Substitutions in an antibody Fv against mycobacterial Cu-Zn superoxide dismutase

The target is Cu-Zn superoxide dismutase from Mycobacterium: MPGAQGLTTQLRAPDGTEVATAKFEFGNGFATVTIVTTGTGHLTPGFHGVHIHQAGKCEPNSVAPSGGAPGDFLSAGGHFQVPGRAKAGQSSGDLTSLQVRGDGSGTLVTTTDAFTMDDLVSGEKTAIIIHAGADNFANIPADRYNQANGTPGPDQTTLTTGDAGKRVACGVIGSG

The starting antibody Fv, numbered sequentially along each chain, is: VH: EVQLQQSGPELVQPGASVKISCKTSGYTFTDSDIHWVKQSHGKSLEWIGGINPYNGKTSYKQSFKDKATLTVDKSSSTAYMELNSLTSEDSAVYYCATSPYEYWGQGTLVTVSA VL: DILLTQSPAILSVSPGERVSFSCRASQSIIFFLHWFQQRINGSPRLLIEYADELKSGIPSRFSGSGSGTDFTLTINSVESEDIADYYCQQTRGIVTTFGSGTKLEIK

This is the structural model for those sequences.
């Protein structure tokens, strides 16, 4: 595709129903990510965490690479991290959250230089996932907050996922 | 190779029904919705409706809601469209296509003779 | 329903010329615009999806541009095999719609 620098994927619920479409455009040293809802009734009003995940799979009722109980889109694995880059509480695949309006619709346009097109489509590819709840980005100051067990700062779930909850919609990012 | 193979041409009487098949191969049938599109002679394409083969849910353009019935058979990876109460206005080529509309069947000509 | 208006109805050009096809939507469809080629007696063939994404196997002389309501399909250097009707399609609305088409003729 000489001259074309976009990737687009449809994000679908576990039953195959369309939820949103995400378009990735690359240029000027960064990616522009546009996510548009394509239906209503699938996402509650409010903020929804949006992440790129490490494997290009969107399988309902699947098992995570680390094992455990089945769940929707778990075989996509954890949040995507570009190999060889250091991270401190955030992954390359952590994006701005999608805000869903009262009518069930939303549009997000965000930019990031955390990955390139090749990072997303190489190897096992990647998946973009919308989560049920808000992403807190692990911004939980350890000097002001303790976990219920007394430990300062965010728990491991918050550190690794932003505590955004279940995976509601998934689309494989890749050439096709 | 992804293929959508449609059933052959139909010549039918007014008032009759016809059932068109669309047999798919080369991909996992439940991974993509199947859409049906009408093309009257010398005219553009008109969407009829679509079906989610995973759960059987359908959607229809309002003008086709009482005309067309979409079904699937997962065991044979085949989608079907039944058109009822045929009139001369139903004479057209009918296509099945994947979602997104990357793969199309070869078309099925339906001719409704007076 | 979202109306797609294609212009012109007929394009007649010589081999090697650059041509552009216009598609205008009655309301914003963002990037949900796709381009198809249909040769005589053939099925529609997807050329460009989501305004500007060239499908695998489509010659690089084809390109798409635009967003919102105004979209363009371009063939940089027309070849005789490009004789066909060209349609735009929008998938933003619940009901997908197609333009009326532009016929490309090669002299």
């Amino acid at each position: 595709m000489p001259g074309a620098q976009g990737l687009t994927t449809q994000l679908r619920a576990p039953d195959g129903t369309e939820v949103a479409t995400a378009k990735f455009e690359f240029g000027n040293g960064f990616a522009t990510v546009t996510i548009v809802t394509t239906g209503t009734g699938h996402l509650t009003p409010g903020f929804h965490g949006v992440h790129i995940h490490q494997a290009g799979k969107c399988e309902p009722n699947s098992v995570a690479p680390s094992g455990g109980a089945p769940g929707d889109f778990l075989s996509a694995g954890g949040h995507f991290q570009v190999p060889g880059r250091a991270k401190a509480g955030q992954s390359s695949g952590d994006l701005t959250s999608l805000q869903v309006r009262g009518d069930g619709s939303g549009t997000l346009v965000t930019t990031t230089d955390a990955f390139t097109m090749d990072d997303l489509v190489s190897g096992e590819k990647t998946a973009i996932i919308i989560h049920a709840g808000a992403d807190n980005f692990a911004n939980i100051p350890a000097d002001r907050y303790n976990q219920a067990n007394g430990t300062p700062g965010p728990d491991q779930t918050t550190l690794t996922t932003g505590d955004a909850g279940k995976r509601v919609a998934c689309g494989v990012i890749g050439s096709g | 190779e992804v293929q959508l193979q449609q059933s052959g041409p139909e010549l039918v009487q007014p008032g009759a029904s016809v059932k068109i098949s669309c047999k798919t191969s080369g991909y996992t049938f439940t991974d993509s919705d199947i859409h049906w599109v009408k093309q009257s002679h010398g005219k553009s394409l008109e969407w009829i409706g679509g079906i989610n083969p995973y759960n059987g849910k359908t959607s229809y353009k309002q003008s086709f809601k009482d005309k067309a019935t979409l079904t699937v058979d997962k065991s044979s990876s085949t989608a079907y469209m039944e058109l009822n109460s045929l009139t001369s206005e139903d004479s057209a080529v009918y296509y099945c296509a994947t979602s997104p509309y990357e793969y199309w069947g070869q078309g099925t000509l339906v001719t409704v003779s007076a | 329903d979202i109306l797609l208006t294609q212009s012109p109805a007929i394009l007649s050009v010589s081999p090697g010329e650059r041509v552009s096809f216009s598609c205008r939507a009655s309301q914003s469809i963002i990037f949900f615009l796709h381009w198809f080629q249909q040769r005589i007696n053939g099925s529609p063939r997807l050329l460009i999806e989501y305004a500007d994404e060239l499908k695998s196997g489509i010659p690089s002389r084809f390109s798409g541009s635009g967003s919102g309501t105004d979209f363009t399909l371009t063939i940089n250097s027309v070849e005789s095999e490009d004789i066909a009707d060209y349609y735009c399609q929008q998938t933003r609305g619940i009901v997908t719609t197609f333009g009326s088409g532009t016929k490309l003729e090669i002299k």

All structures and binding effects described here are predicted by computation, and none has been measured in a laboratory.

The first candidate carries heavy D33N in CDR-H1, where the aspartate only grazes target R12. It ranks far worse than the starting design, which remains the current lead. No reliable pose emerges for the variant, so its contacts cannot be read. Asparagine keeps roughly the shape of aspartate but drops the charge, which suggests that a negative charge near target R12 matters.

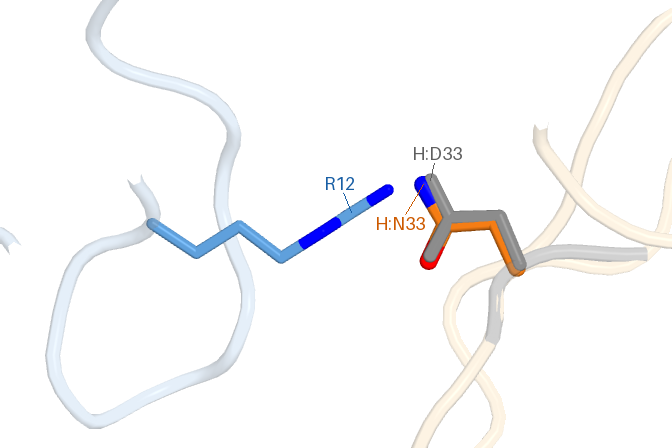
Heavy D33N is overlaid on the starting pose near target R12, with the old side chain in gray, the new one in orange and target residues in blue. Dashes in these pictures mark polar contacts in a single prediction; the text goes by what most predictions agree on, which may be fewer bonds.

Light K55E reverses the charge of a CDR-L2 lysine that has no consistent contact with the target. The predicted effect is neutral, and the substitution is not kept. The glutamate finds no lasting partner either, so this position probably lies too far out for its charge to count.

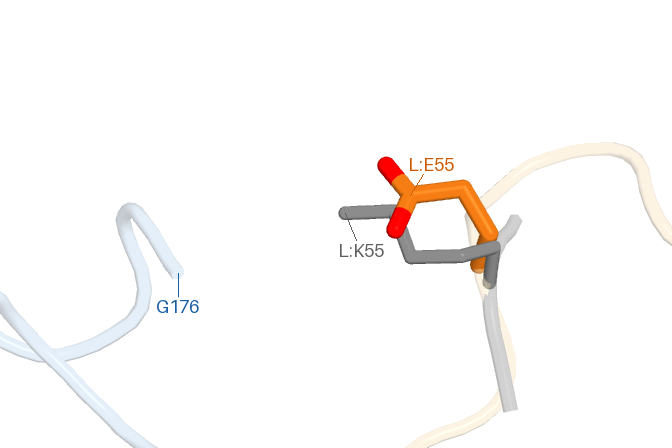
Light K55E is shown with target G176.

In CDR-H3, heavy S99E replaces a small serine that sits just within reach of target Q10 and R12. This candidate ranks worse, and the serine stays. The new carboxylate lies close to target E18. Although an acid might seem a natural partner for target R12, repulsion from the neighbouring glutamate probably outweighs any attraction.

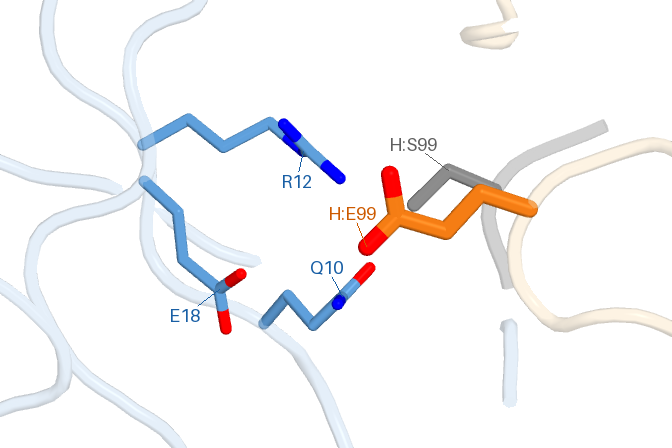
Heavy S99E appears with target Q10, R12 and E18.

Light Y50H alters a CDR-L2 tyrosine that rests against target T8 and T21 and hydrogen bonds through its backbone to target K23. The substitution is predicted to destabilize the complex greatly and is dropped. Histidine preserves the backbone bond and the packing against target T8, but no longer covers T21. Its smaller, more polar ring seems a poor match for this stretch of strand surface.

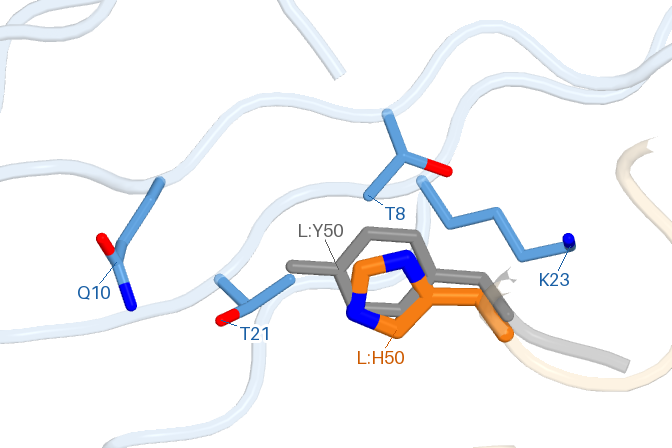
Light Y50H is drawn with target T8, Q10, T21 and K23.

In the same loop, light D52N changes an aspartate that forms a salt bridge with target K23 while lying near target E25. The candidate ranks better and becomes the current lead. Asparagine still engages target K23, now through a hydrogen bond, and no longer places a negative charge beside E25. Relief of that repulsion is probably worth more than the salt bridge. Elsewhere, light L54 gains contact with target P2, and light F32 loses contact with target T38.

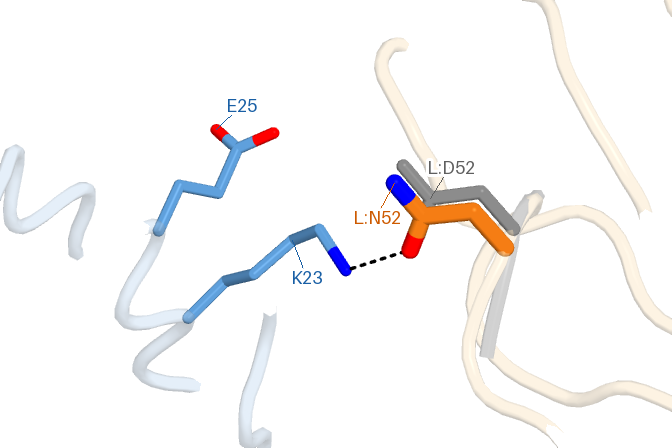
Light D52N is shown beside target K23 and E25.

With light N52 carried forward, the next candidate is light R92D in CDR-L3, where the arginine hydrogen bonds to the backbone of target T37. The predicted effect is strongly negative, so the arginine is retained. Aspartate makes no persistent contact and cannot donate a hydrogen bond as arginine does. The bond from heavy N52 to the backbone of target D15 also disappears, as does the contact of light L54 with target P2. The arginine may therefore help set the position of the whole Fv.

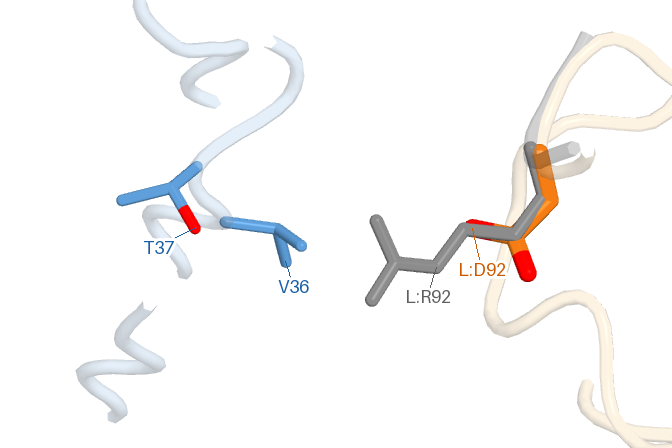
Light R92D appears with target V36 and T37.

Heavy D33N is now tried on the current lead, in which the aspartate lies near the like charge of target E18. It ranks worse and is set aside. The asparagine only brushes target R12, while light F32 regains target T38 and light L54 leaves target P2. Neutralizing an acid near another acid is evidently no general rule. In both backgrounds, the likelier reading is that attraction to target R12 makes this charge worth keeping.

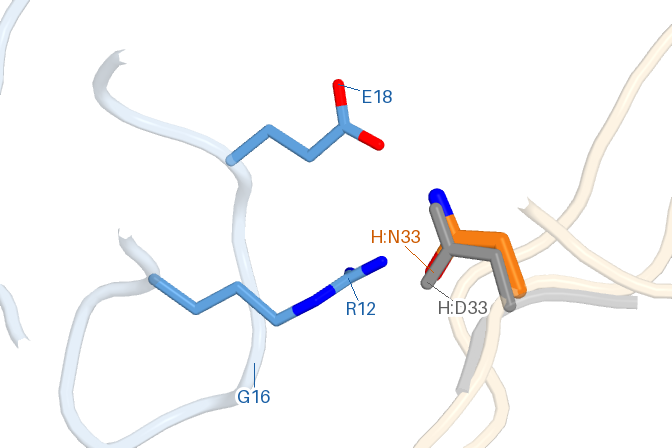
Heavy D33N is drawn with target R12, G16 and E18.

Heavy Y101F removes the hydroxyl from a CDR-H3 tyrosine that does not regularly touch the target. The ranking is essentially unchanged, and the current lead stands. Phenylalanine also stays clear of the target, so the hydroxyl appears to contribute little. The contact between light L54 and target P2 is lost without evident cost, suggesting that it is a minor one.

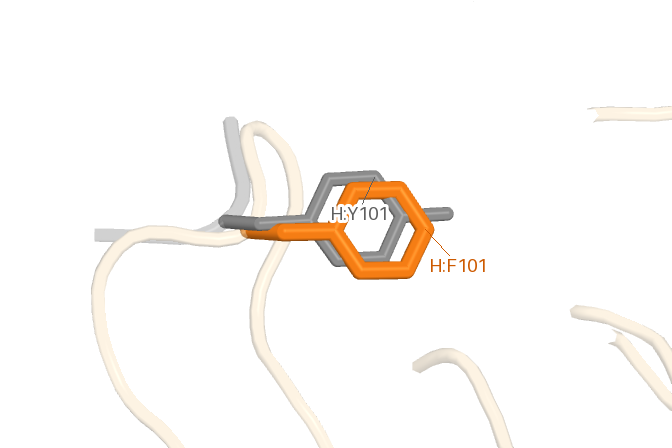
Heavy Y101F is shown with no target residue near enough to draw.

In CDR-L1, light F31T replaces a phenylalanine lying across target K23, T34 and V36. This candidate ranks far worse and is discarded. Its placement on the target is too uncertain for new contacts to be described. A short, polar threonine presumably cannot cover the surface that the ring does, which includes a valine and the hydrocarbon stem of a lysine.

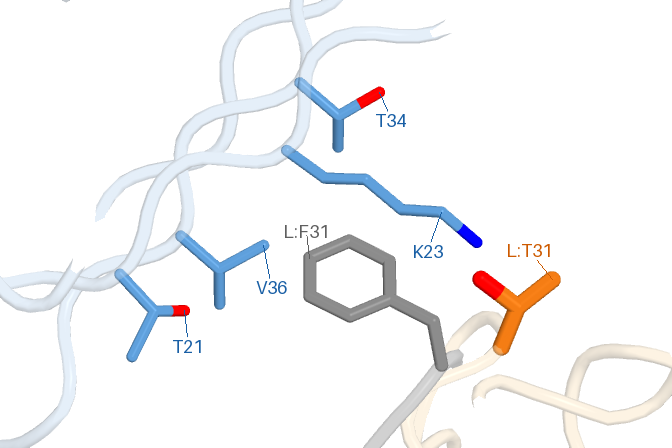
Light F31T appears with target T21, K23, T34 and V36.

Heavy P100Q changes a CDR-H3 proline in glancing contact with target Q10. It is predicted to destabilize the complex, and proline is kept. Glutamine engages target Q10 no more closely. Light Y50 gains a hydrogen bond to that residue, light F32 picks up target T38, and light L54 loses target P2. These contacts do not explain the result, though proline may help by restraining the loop.

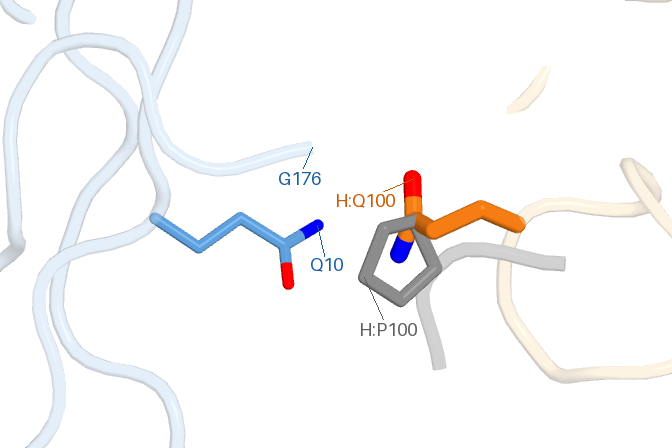
Heavy P100Q is shown with target Q10 and G176.

Light Y50L puts an aliphatic side chain in place of the tyrosine that covers target T8 and T21 and bonds through its backbone to K23. The predicted effect is negative and large, so tyrosine stays. Leucine retains these contacts, but others shift. Light E53 loses its packing against target L7 and its bond to the T8 backbone, and now lies against target K23, near the like charge of E25. Heavy N55 also loses a hydrogen bond to target D15. Together with the histidine result, this suggests that the full tyrosine side chain helps seat the surrounding interface.

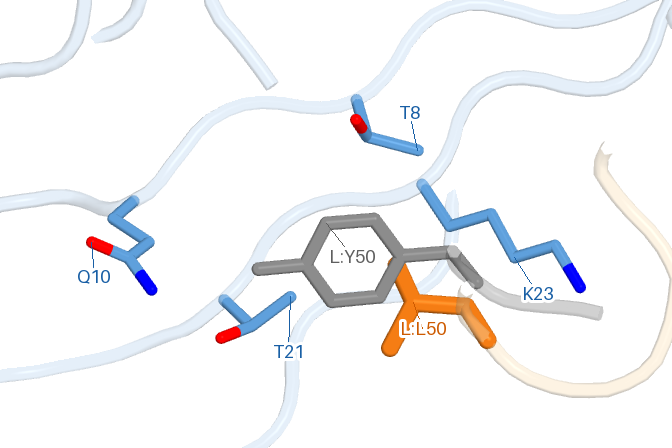
Light Y50L is drawn with target T8, Q10, T21 and K23.

In CDR-H2, heavy Y54R exchanges a tyrosine that leans on target D15. The substitution is predicted to stabilize the complex, and it joins light D52N in the current lead. Arginine still lies against target D15 and adds a hydrogen bond to the backbone of P14. Heavy N52 settles against target G16, while light L54 loses target P2. A flexible side chain may fit this target loop more easily than a rigid ring, but this candidate alone cannot separate gaining arginine from losing tyrosine.

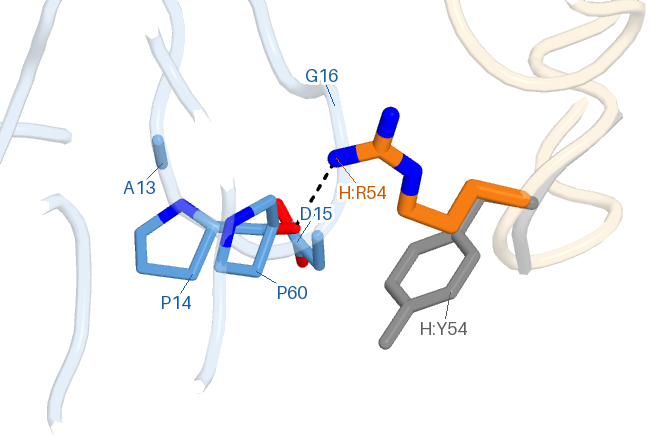
Heavy Y54R appears with target A13, P14, D15, G16 and P60.

Light F32V shortens a CDR-L1 side chain that spans target T21 and V36. It ranks far below the current lead and is not carried forward. Valine reaches only target V36. Light R92 trades its bond to the target T37 backbone for contacts with V36 and G39, coming near the positive charge of target R101, and CDR-H2 loses packing against target D15 and G16. The ring probably both fills space and steadies the orientation of the Fv.

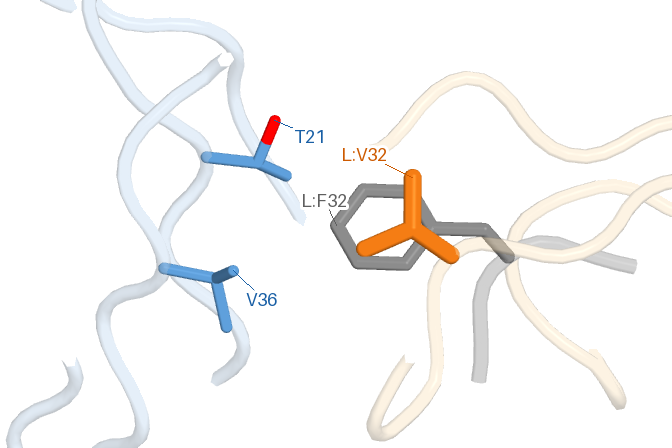
Light F32V is shown with target T21 and V36.

Heavy R54V replaces the arginine that contacts target D15 and bonds to the backbone of target P14. The two designs rank about the same, so arginine remains. Valine keeps the packing against target D15, but the backbone bond is gone, along with the contact between heavy N52 and target G16. Neither those interactions nor the positive charge appears essential. The earlier gain may thus owe more to removing tyrosine than to anything peculiar to arginine.

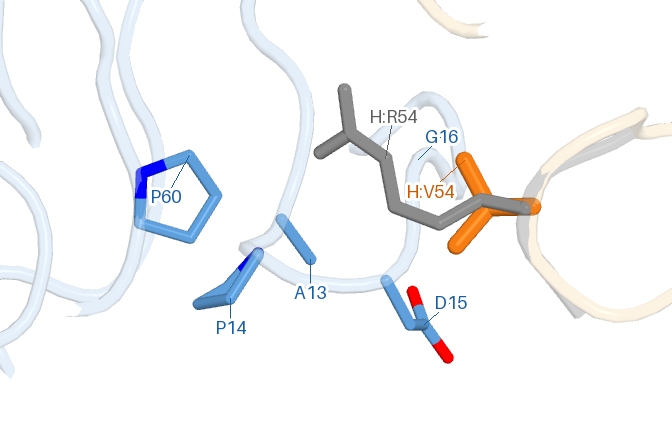
Heavy R54V is drawn with target A13, P14, D15, G16 and P60.

Also in CDR-H2, heavy N52R changes an asparagine that hydrogen bonds to the backbone of target D15 and sits against G16. It is predicted to destabilize the complex severely, and the current lead is unchanged. The variant has no dependable pose to inspect. A plausible explanation is that this close approach to the target backbone suits a short amide and leaves no room for arginine.

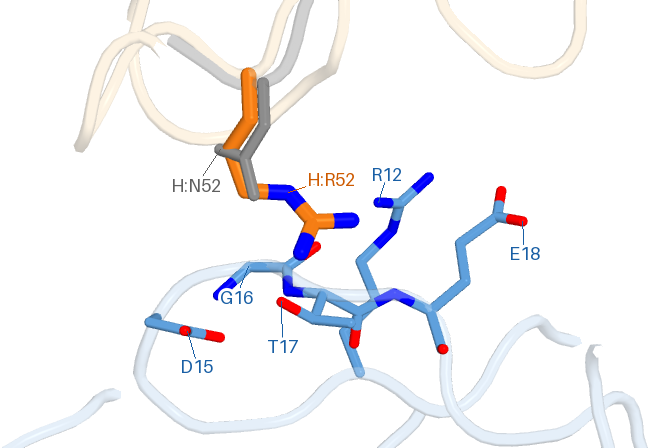
Heavy N52R is overlaid on the earlier design's pose, with target R12, D15, G16, T17 and E18.

Light F31W enlarges the CDR-L1 ring that lies over target K23, T34 and V36. There is no appreciable predicted effect, and phenylalanine is retained. Tryptophan covers the same residues and extends to target T21. Set beside the threonine result, this suggests that the position needs a broad hydrophobic face and that phenylalanine already supplies enough.

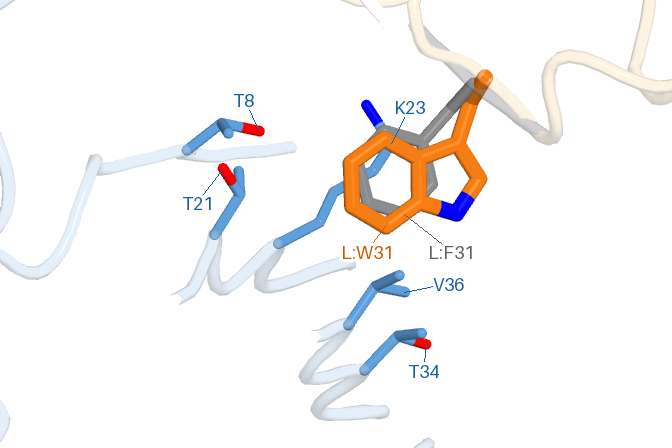
Light F31W appears with target T8, T21, K23, T34 and V36.

The best design overall carries light D52N/heavy Y54R, ranks better than the start and has a confidently predicted interface. Its sequence is: VH: EVQLQQSGPELVQPGASVKISCKTSGYTFTDSDIHWVKQSHGKSLEWIGGINPRNGKTSYKQSFKDKATLTVDKSSSTAYMELNSLTSEDSAVYYCATSPYEYWGQGTLVTVSA VL: DILLTQSPAILSVSPGERVSFSCRASQSIIFFLHWFQQRINGSPRLLIEYANELKSGIPSRFSGSGSGTDFTLTINSVESEDIADYYCQQTRGIVTTFGSGTKLEIK

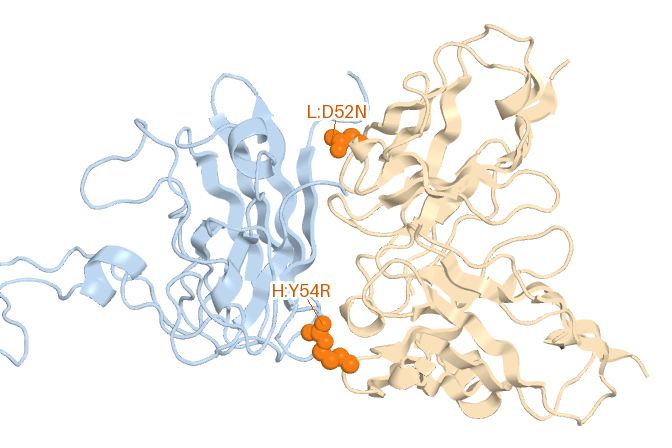
The whole final complex is shown with the target in pale blue, the binder in pale orange and the side chains of light D52N/heavy Y54R as orange spheres.

On the target's strands, the predictions favor aromatic side chains at light F31, F32 and Y50, which together cover target T8, T21, K23, T34 and V36, with light I30 alongside. Every smaller replacement tried at these aromatic positions ranks far worse, while tryptophan is tolerated at light 31. Near target K23 and E25, a neutral hydrogen-bonding residue is preferred at light 52, leaving light E53 to supply the salt bridge and to bond with target T8. Light 92 favors arginine, which reaches the target T37 backbone, over an acid.

Around the target loop from A13 to E18, the predictions favor an acid at heavy 33, which forms a salt bridge with target R12 in the final model, and a small polar residue at heavy 99, where serine bonds to target R12 and E18. Compact asparagine suits heavy 52, and heavy N55 adds a bond to target D15. Heavy 54 accepts arginine or valine, with tyrosine less favored, and heavy 100 does better as proline than as glutamine. The changes to avoid are shrinking the light-chain aromatics, crowding heavy 52, neutralizing heavy D33, and placing an acid at light 52, light 92 or heavy 99.